The target is a universal stress protein, a member of a family associated with how cells cope with adverse conditions. The site considered here combines a stretch of beta strand with neighbouring helices and loops.

Target sequence: MYQHVLLVTDLNDDTDIVASKAKWILDSSPSAQLSVLHVVEETMLGFGYELIPASALHEEIDDERCQVARTRLAEVLARNNLHAHNAKIKTAISGRKGIVDYCNTHAIDLVVIGRHKRTGLSAWLAGATADSILPDVDADLLVVQLGSID

The binder is a 124-residue nanobody, numbered sequentially rather than by an antibody scheme.

Starting sequence: EVQLLESGGGEVQPGGSLRLSCAASGFTFSDYAMSWYRQAPGKQREWVSYILSDGNTNYAESVKGRFTISRDNAKNTLYLQMSSLRAEDTAVYYCAKQPFGDYVLIGKNGPLVWGQGTLVTVKP

Backbone model:
């Protein structure tokens, strides 16, 4: 029986599919908490040795864009009848790092995440497998298969 | 009652191959994702591979390119073809039924149903 479920989402068109499976788990564990995480990966641009900071591009993910992301997240939660104990927009060097750090500071015991056939885990872990996360956390991973385009 | 019976383990030289089988009964096999795990002596059980009901697969990085998971829904049987075996592949291998149909739970603490395991030993 899980006590603290983390929904990881990239807020794309497939978000409701992943959220509905988190709802399904929570309905079977009514005492469990829900945390929701959206990770924004910093992009490093190397050009010669002039690094253009990801913050120059991530300034497009400023307070205004964070507010839009929070609004979209609230809409997803409402559509799926989810009540999050904590909902966070987190910047990190990688989605994996963001997820691992969150799990370890919040006692998460289940992570719910989508996976595309061709690109791997949808929340920034393109090409990564579950075994890249599992050794560093105590949480289990529920992989929700998303639609495939080849 | 759900039953999973693994077979095919044994001793093999490095670089060798083995094919594991898991006979499943007590549930509608074709409706469920299936997985393989392994547990080396003194270590925690770790995920190896899964296969969805439609044949879609995924592998742990440590076995990708060397192991192939497959299923035969008509025979209610799950397979793991292992090749290029290494000493670190020595472990008890477990067949596991996923608890939520075609959604894959990977981890140590979930309500997966396990077989008794089959030992694979890769001699040094």
């Amino acid at each position: 029986m899980y006590q603290h479920v983390l929904l990881v989402t990239d807020l794309n068109d497939d978000t409701d599919i992943v959220a509905s499976k988190a709802k399904w788990i929570l309905d079977s564990s009514p005492s469990a908490q829900l945390s929701v995480l959206h990770v924004v990966e910093e992009t490093m641009l190397g050009f010669g040795y002039e690094l253009i900071p990801a913050s120059a591009l991530h300034e497009e993910i400023d307070d205004e864009r964070c507010q839009v992301a929070r609004t979209r997240l609230a809409e997803v939660l409402a559509r799926n009848n989810l009540h999050a104990h904590n909902a966070k927009i987190k910047t990190a060097i990688s989605g994996r790092k963001g997820i691992v750090d969150y799990c370890n500071t919040h006692a998460i015991d289940l992570v719910v995440i989508g996976r595309h056939k061709r690109t791997g885990l949808s929340a920034w872990l393109a090409g990564a497998t579950a075994d890249s996360i599992l050794p560093d956390v105590d949480a289990d991973l529920l992989v929700v298969q998303l639609g495939s385009i080849d | 009652e759900v039953q999973l019976l693994e077979s095919g383990g044994g001793e093999v030289q490095p670089g060798g191959s083995l094919r594991l089988s898991c006979a499943a009964s007590g549930f509608t096999f074709s409706d469920y994702a299936m997985s393989w795990y392994r547990q080396a002596p003194g270590k925690q059980r770790e995920w190896v591979s899964y296969i969805l009901s439609d044949g879609n697969t995924n592998y742990a990085e440590s076995v990708k390119g060397r192991f192939t998971i497959s299923r035969d829904n008509a025979k209610n049987t799950l397979y793991l073809q292992m090749s290029s075996l290494r000493a670190e592949d020595t472990a008890v291998y477990y067949c596991a039924k996923q608890p939520f149909g075609d959604y894959v739970l990977i981890g140590k603490n979930g309500p997966l149903v396990w077989g008794q395991g089959t030992l694979v030993t890769v001699k040094p």

Every structure and outcome described here comes from computation, and none from measurement. Each variant is compared with the working design, the best one so far.

What happens with Y59F+L105K? The variant is expected to be a much weaker binder and is set aside. In CDR3, L105 rests against the target's Y2 and L142, while Y59 in CDR2 only grazes target T129. The variant has no reliable pose. A charge in leucine's hydrophobic spot is a plausible cause, but the two edits cannot be separated.

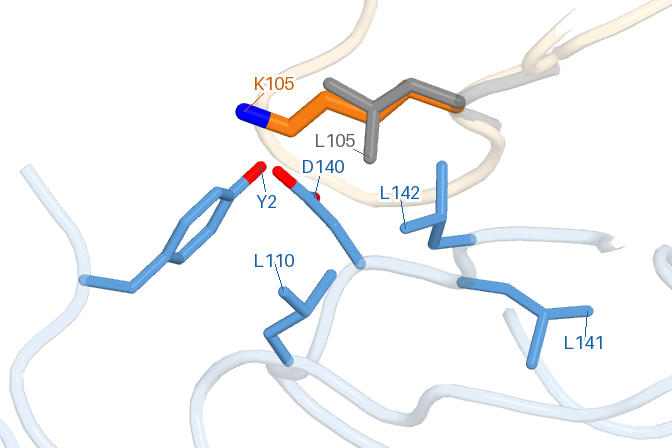
L105K is laid onto the earlier pose, with the old side chain gray, the new one orange, and target residues including Y2 and L142 blue. Throughout, dashed lines are the polar contacts of just the one model drawn; the discussion ignores those that don't recur across predictions.

How does G107K+K108S fare? It is predicted to impair binding severely. In CDR3, G107 lightly touches target L134 and D140, and the backbone of K108 hydrogen-bonds to that aspartate. Replacing glycine may crowd or reshape this stretch, although there is no dependable structure and neither edit is tested alone.

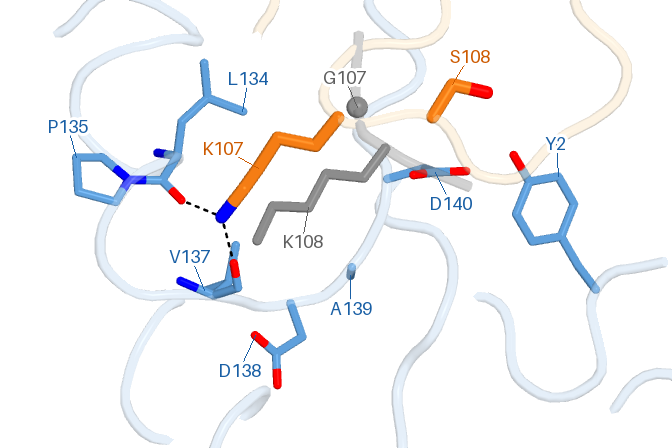
G107K+K108S is shown near target L134, D138 and D140.

What does Y103D do? This variant is expected to be a far weaker binder. The CDR3 tyrosine hydrogen-bonds to target K21 and lies against both K21 and V144. Aspartate might seem a natural partner for lysine, yet no convincing complex emerges. It probably gives up nonpolar contact while being costly to strip of water.

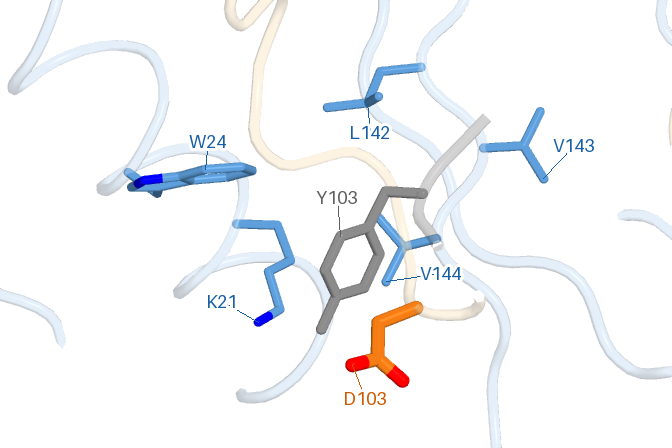
Y103D is overlaid on the earlier pose beside target K21 and V144.

And F100L+Y103F? Together they are predicted to impair binding. F100 in CDR3 sits against target W24 and I25, and leucine offers less surface there. Phenylalanine at 103 keeps the ring but lacks the hydroxyl for a hydrogen bond to target K21. With the new pose uncertain, either loss could be responsible.

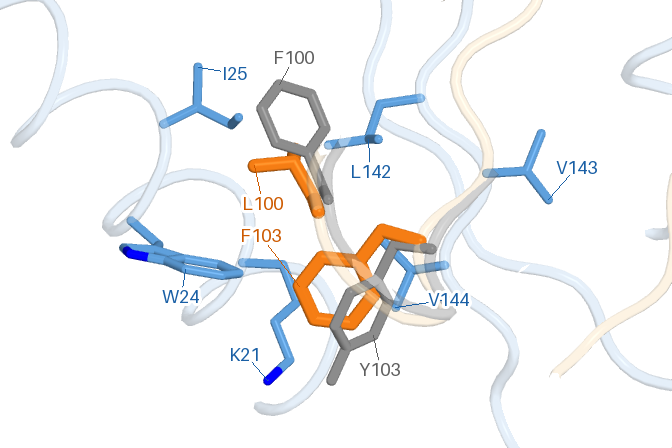
F100L+Y103F appears with target K21, W24, I25 and V144.

What about L52G+Y103D? The result is expected to be a much weaker binder. Glycine removes the CDR2 side chain that leans on target Q145, and the variant cannot be placed with confidence. Since Y103D alone already carries a large penalty, this says little about position 52.

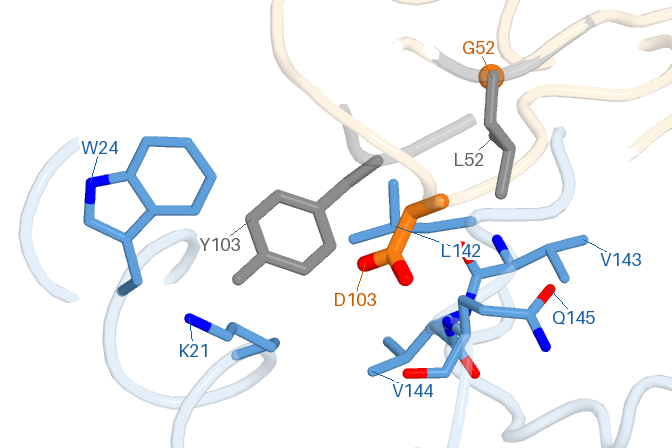
L52G+Y103D is laid onto the earlier pose near target K21, V144 and Q145.

How does V104W change things? It is predicted to impair binding greatly. V104 in CDR3 pairs with target V143 through a hydrogen bond between their backbones, as neighbouring beta strands do. Valine suits that extended shape, and a bulky tryptophan may keep the backbones apart, though no reliable pose confirms it.

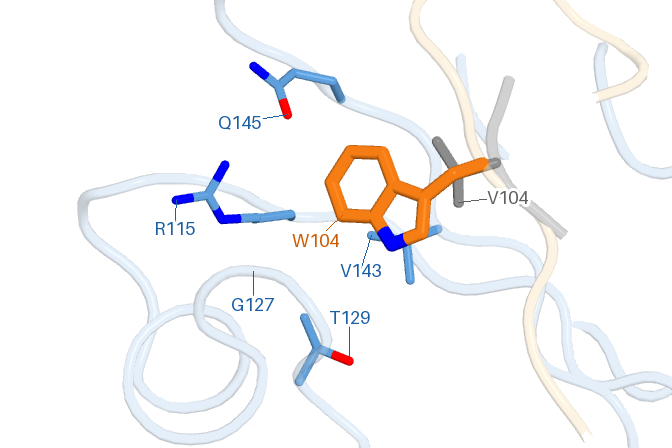
V104W is shown with target R115, V143 and Q145.

What comes of N56S? Predicted binding is about the same, so the starting sequence remains the working design. N56 in CDR2 rests on target K117, whereas serine finds no consistent partner. Binder I106 also loses its contact with target A130. Neither contact appears essential.

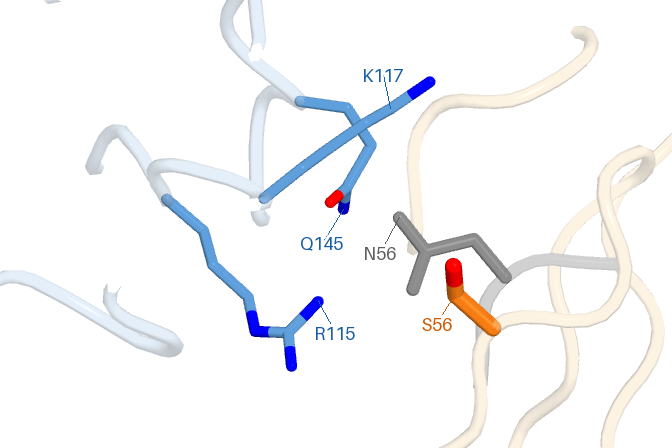
N56S sits near target R115, K117 and Q145.

What is the effect of G110P? It is predicted to improve binding and joins the working design. The backbone hydrogen bonds from CDR3 residues G110 and N109 to target D140 disappear, and proline only brushes target Y2 and D140. However, binder I106 gains contact with target V143, and binder K108 forms a salt bridge with target D138. Proline restricts the backbone, so it may hold the loop in a shape that serves its neighbours.

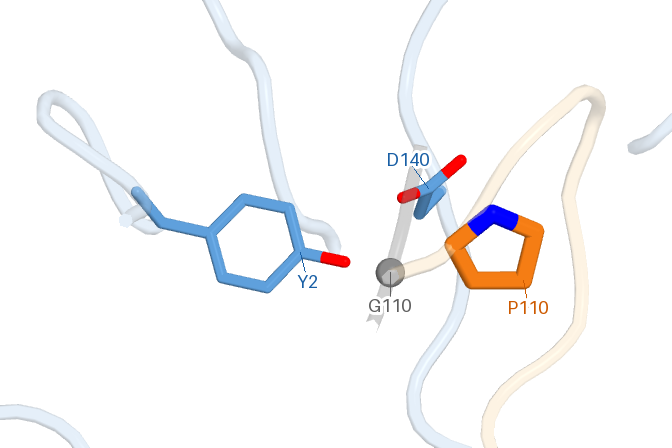
G110P is shown beside target Y2 and D140.

With proline in place, how does Y103E do? The variant is expected to be a far weaker binder and is dropped. Tyrosine here lies against target K21 and V144, while the glutamate variant has no trustworthy pose. A longer reach than aspartate's is no remedy, which suggests that the charge is the difficulty.

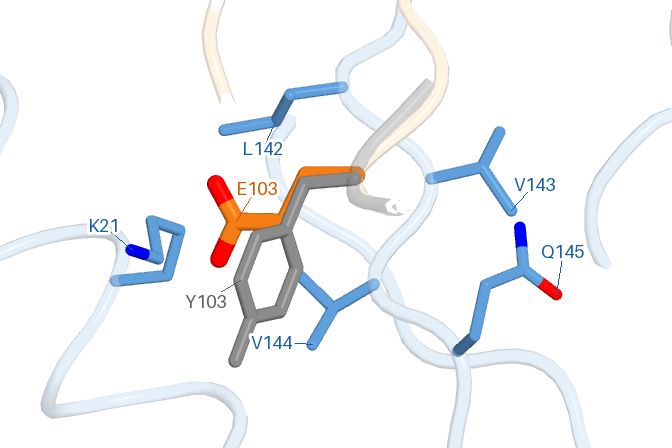
Y103E is overlaid on the earlier pose near target K21, L142 and V144.

What follows from P110N? It is predicted to impair binding sharply, so proline stays. Asparagine grazes target Y2 and D140 just as proline does, but binder I106 loses target V143, and binder K108 loses its salt bridge to target D138. These are the contacts that arrived with proline, supporting the idea that position 110 acts through loop shape.

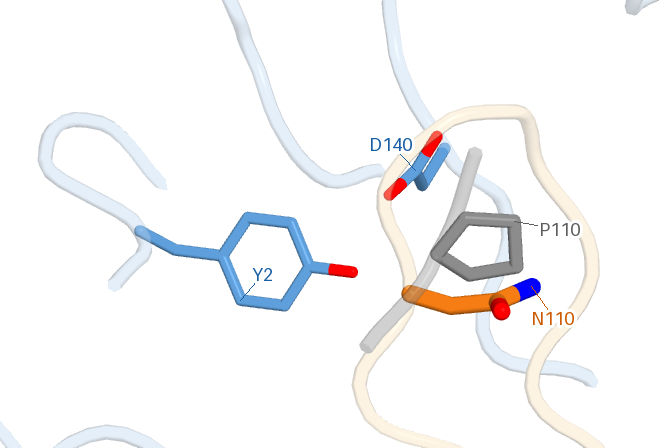
P110N appears next to target Y2 and D140.

Where does Y103V lead? This variant is expected to be a stronger binder and becomes the working design. Valine keeps the contacts with target K21 and V144 and adds L142. Nearby, binder D102 gains a backbone-to-backbone hydrogen bond with target Q145, and binder L105 settles against target Y2. In exchange, binder Y50 loses its hydrogen bond to target R115, and binder F100 loses contact with target L142. A compact, nonpolar, beta-branched residue may fit along the target strand better than either a large ring or an acid.

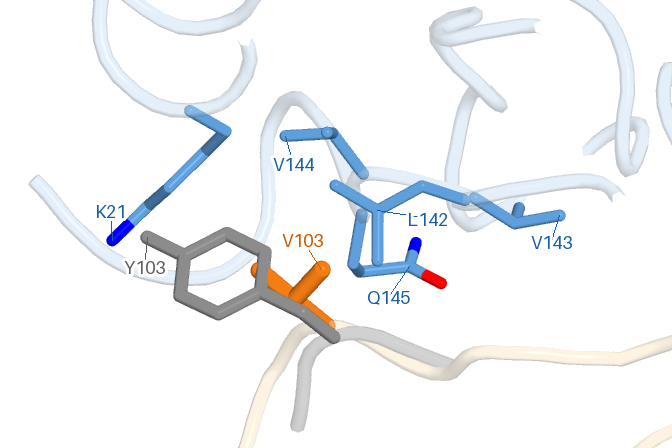
Y103V is shown with target K21, L142 and V144.

What does L52F+F100R bring? The pair is predicted to improve binding, and both edits are carried forward. F52 rests on target Q145 as leucine did. R100 keeps the contact with target W24 and also lies against K21, despite their like charges. Binder D102 gains a salt bridge to that lysine, which may offset the repulsion. Binder D54 now hydrogen-bonds to target Q145 and binder V103 reaches target W24, while framework W47 loses target L134. Neither edit can be credited alone.

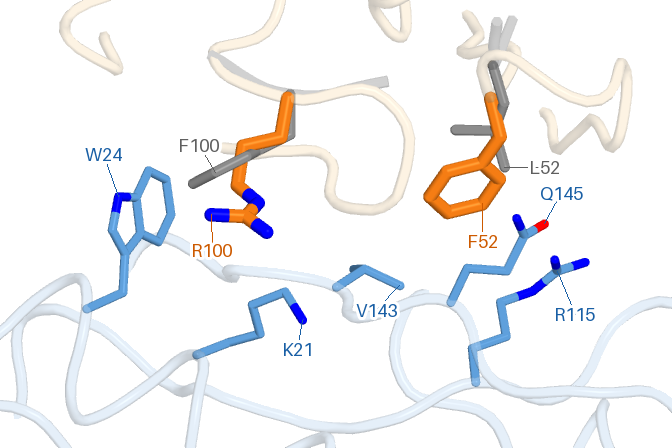
L52F+F100R appears with target K21, W24 and Q145.

How about N58G? Predicted binding hardly changes, and the edit is not kept. N58 in CDR2 lies against target R115 and hydrogen-bonds to R118 and D131, whereas glycine merely skims D131. The contacts do not explain why losing so much costs so little.

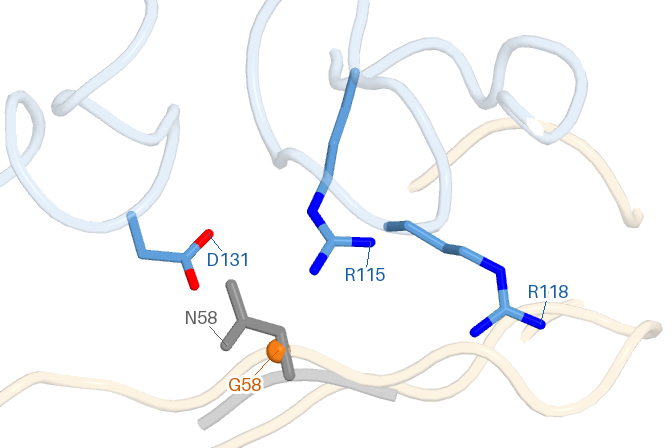
N58G is shown near target R115, R118 and D131.

And N58R, at the same position? It is expected to bind about as well as the working design, which keeps asparagine. Arginine retains contact with target R115, but loses the hydrogen bonds and brings two positive charges together. Position 58 seems to tolerate very different side chains.

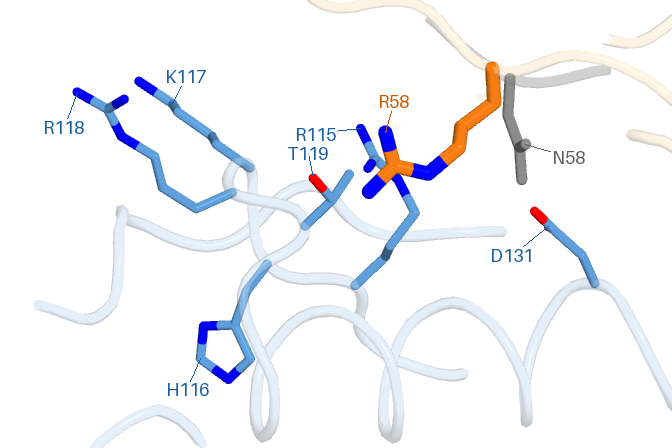
N58R is drawn among target R115, K117, R118 and D131.

What happens with V103D? It is predicted to impair binding heavily, and valine stays. Valine nestles among target K21, W24, L142 and V144, while the aspartate variant yields no dependable pose. These surroundings, perhaps including lysine's hydrocarbon stem, appear too nonpolar for an acid.

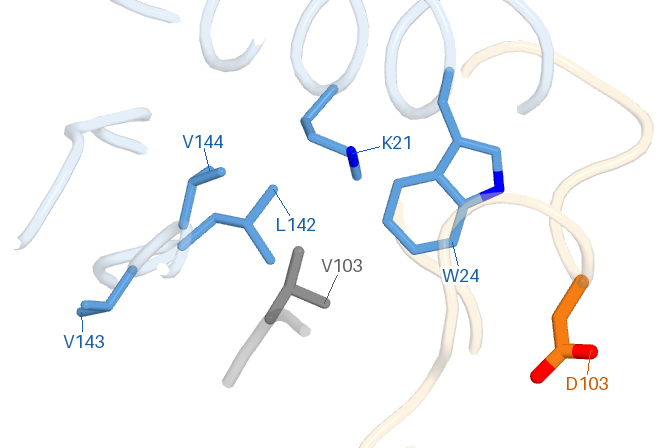
V103D is laid onto the earlier pose among target K21, W24, L142 and V144.

The best design overall carries L52F+F100R+Y103V+G110P. It is expected to be a much stronger binder than the start, and its interface is modelled with confidence.

Final sequence: EVQLLESGGGEVQPGGSLRLSCAASGFTFSDYAMSWYRQAPGKQREWVSYIFSDGNTNYAESVKGRFTISRDNAKNTLYLQMSSLRAEDTAVYYCAKQPRGDVVLIGKNPPLVWGQGTLVTVKP

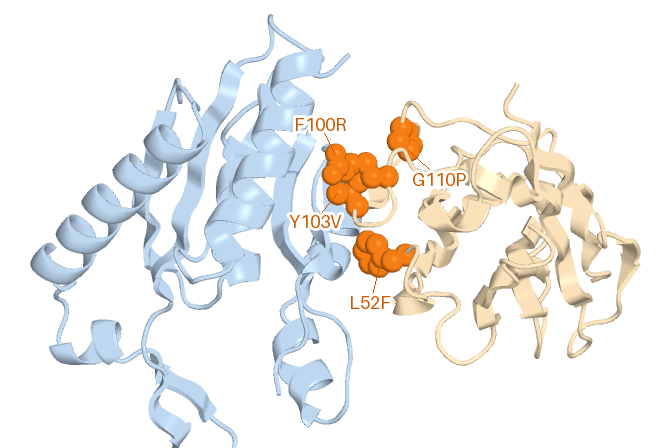
The whole final complex shows the target in pale blue, the binder in pale orange, and the side chains that differ from the start as orange spheres.

So what does this target want from a binder? The predictions favor a CDR3 that runs along the target strand, with the backbones of binder D102, V104 and I106 bonded to target Q145, V143 and L141, respectively. They favor nonpolar side chains along that stretch: valines at 103 and 104, leucine at 105 against target Y2 and L142, and isoleucine at 106 against target L134. Salt bridges flank it, from binder D102 to target K21 and from binder K108 to target D138, and proline at 110 probably steadies the loop. Phenylalanine at 52 and arginine at 100 are favored as a pair, while binder positions 56 and 58 tolerate the replacements tried.

In the binder, the predictions argue against an acid at 103, tryptophan at 104 and asparagine at 110. Lysine at 105 or 107 also looks unfavorable, though each is seen only alongside another edit.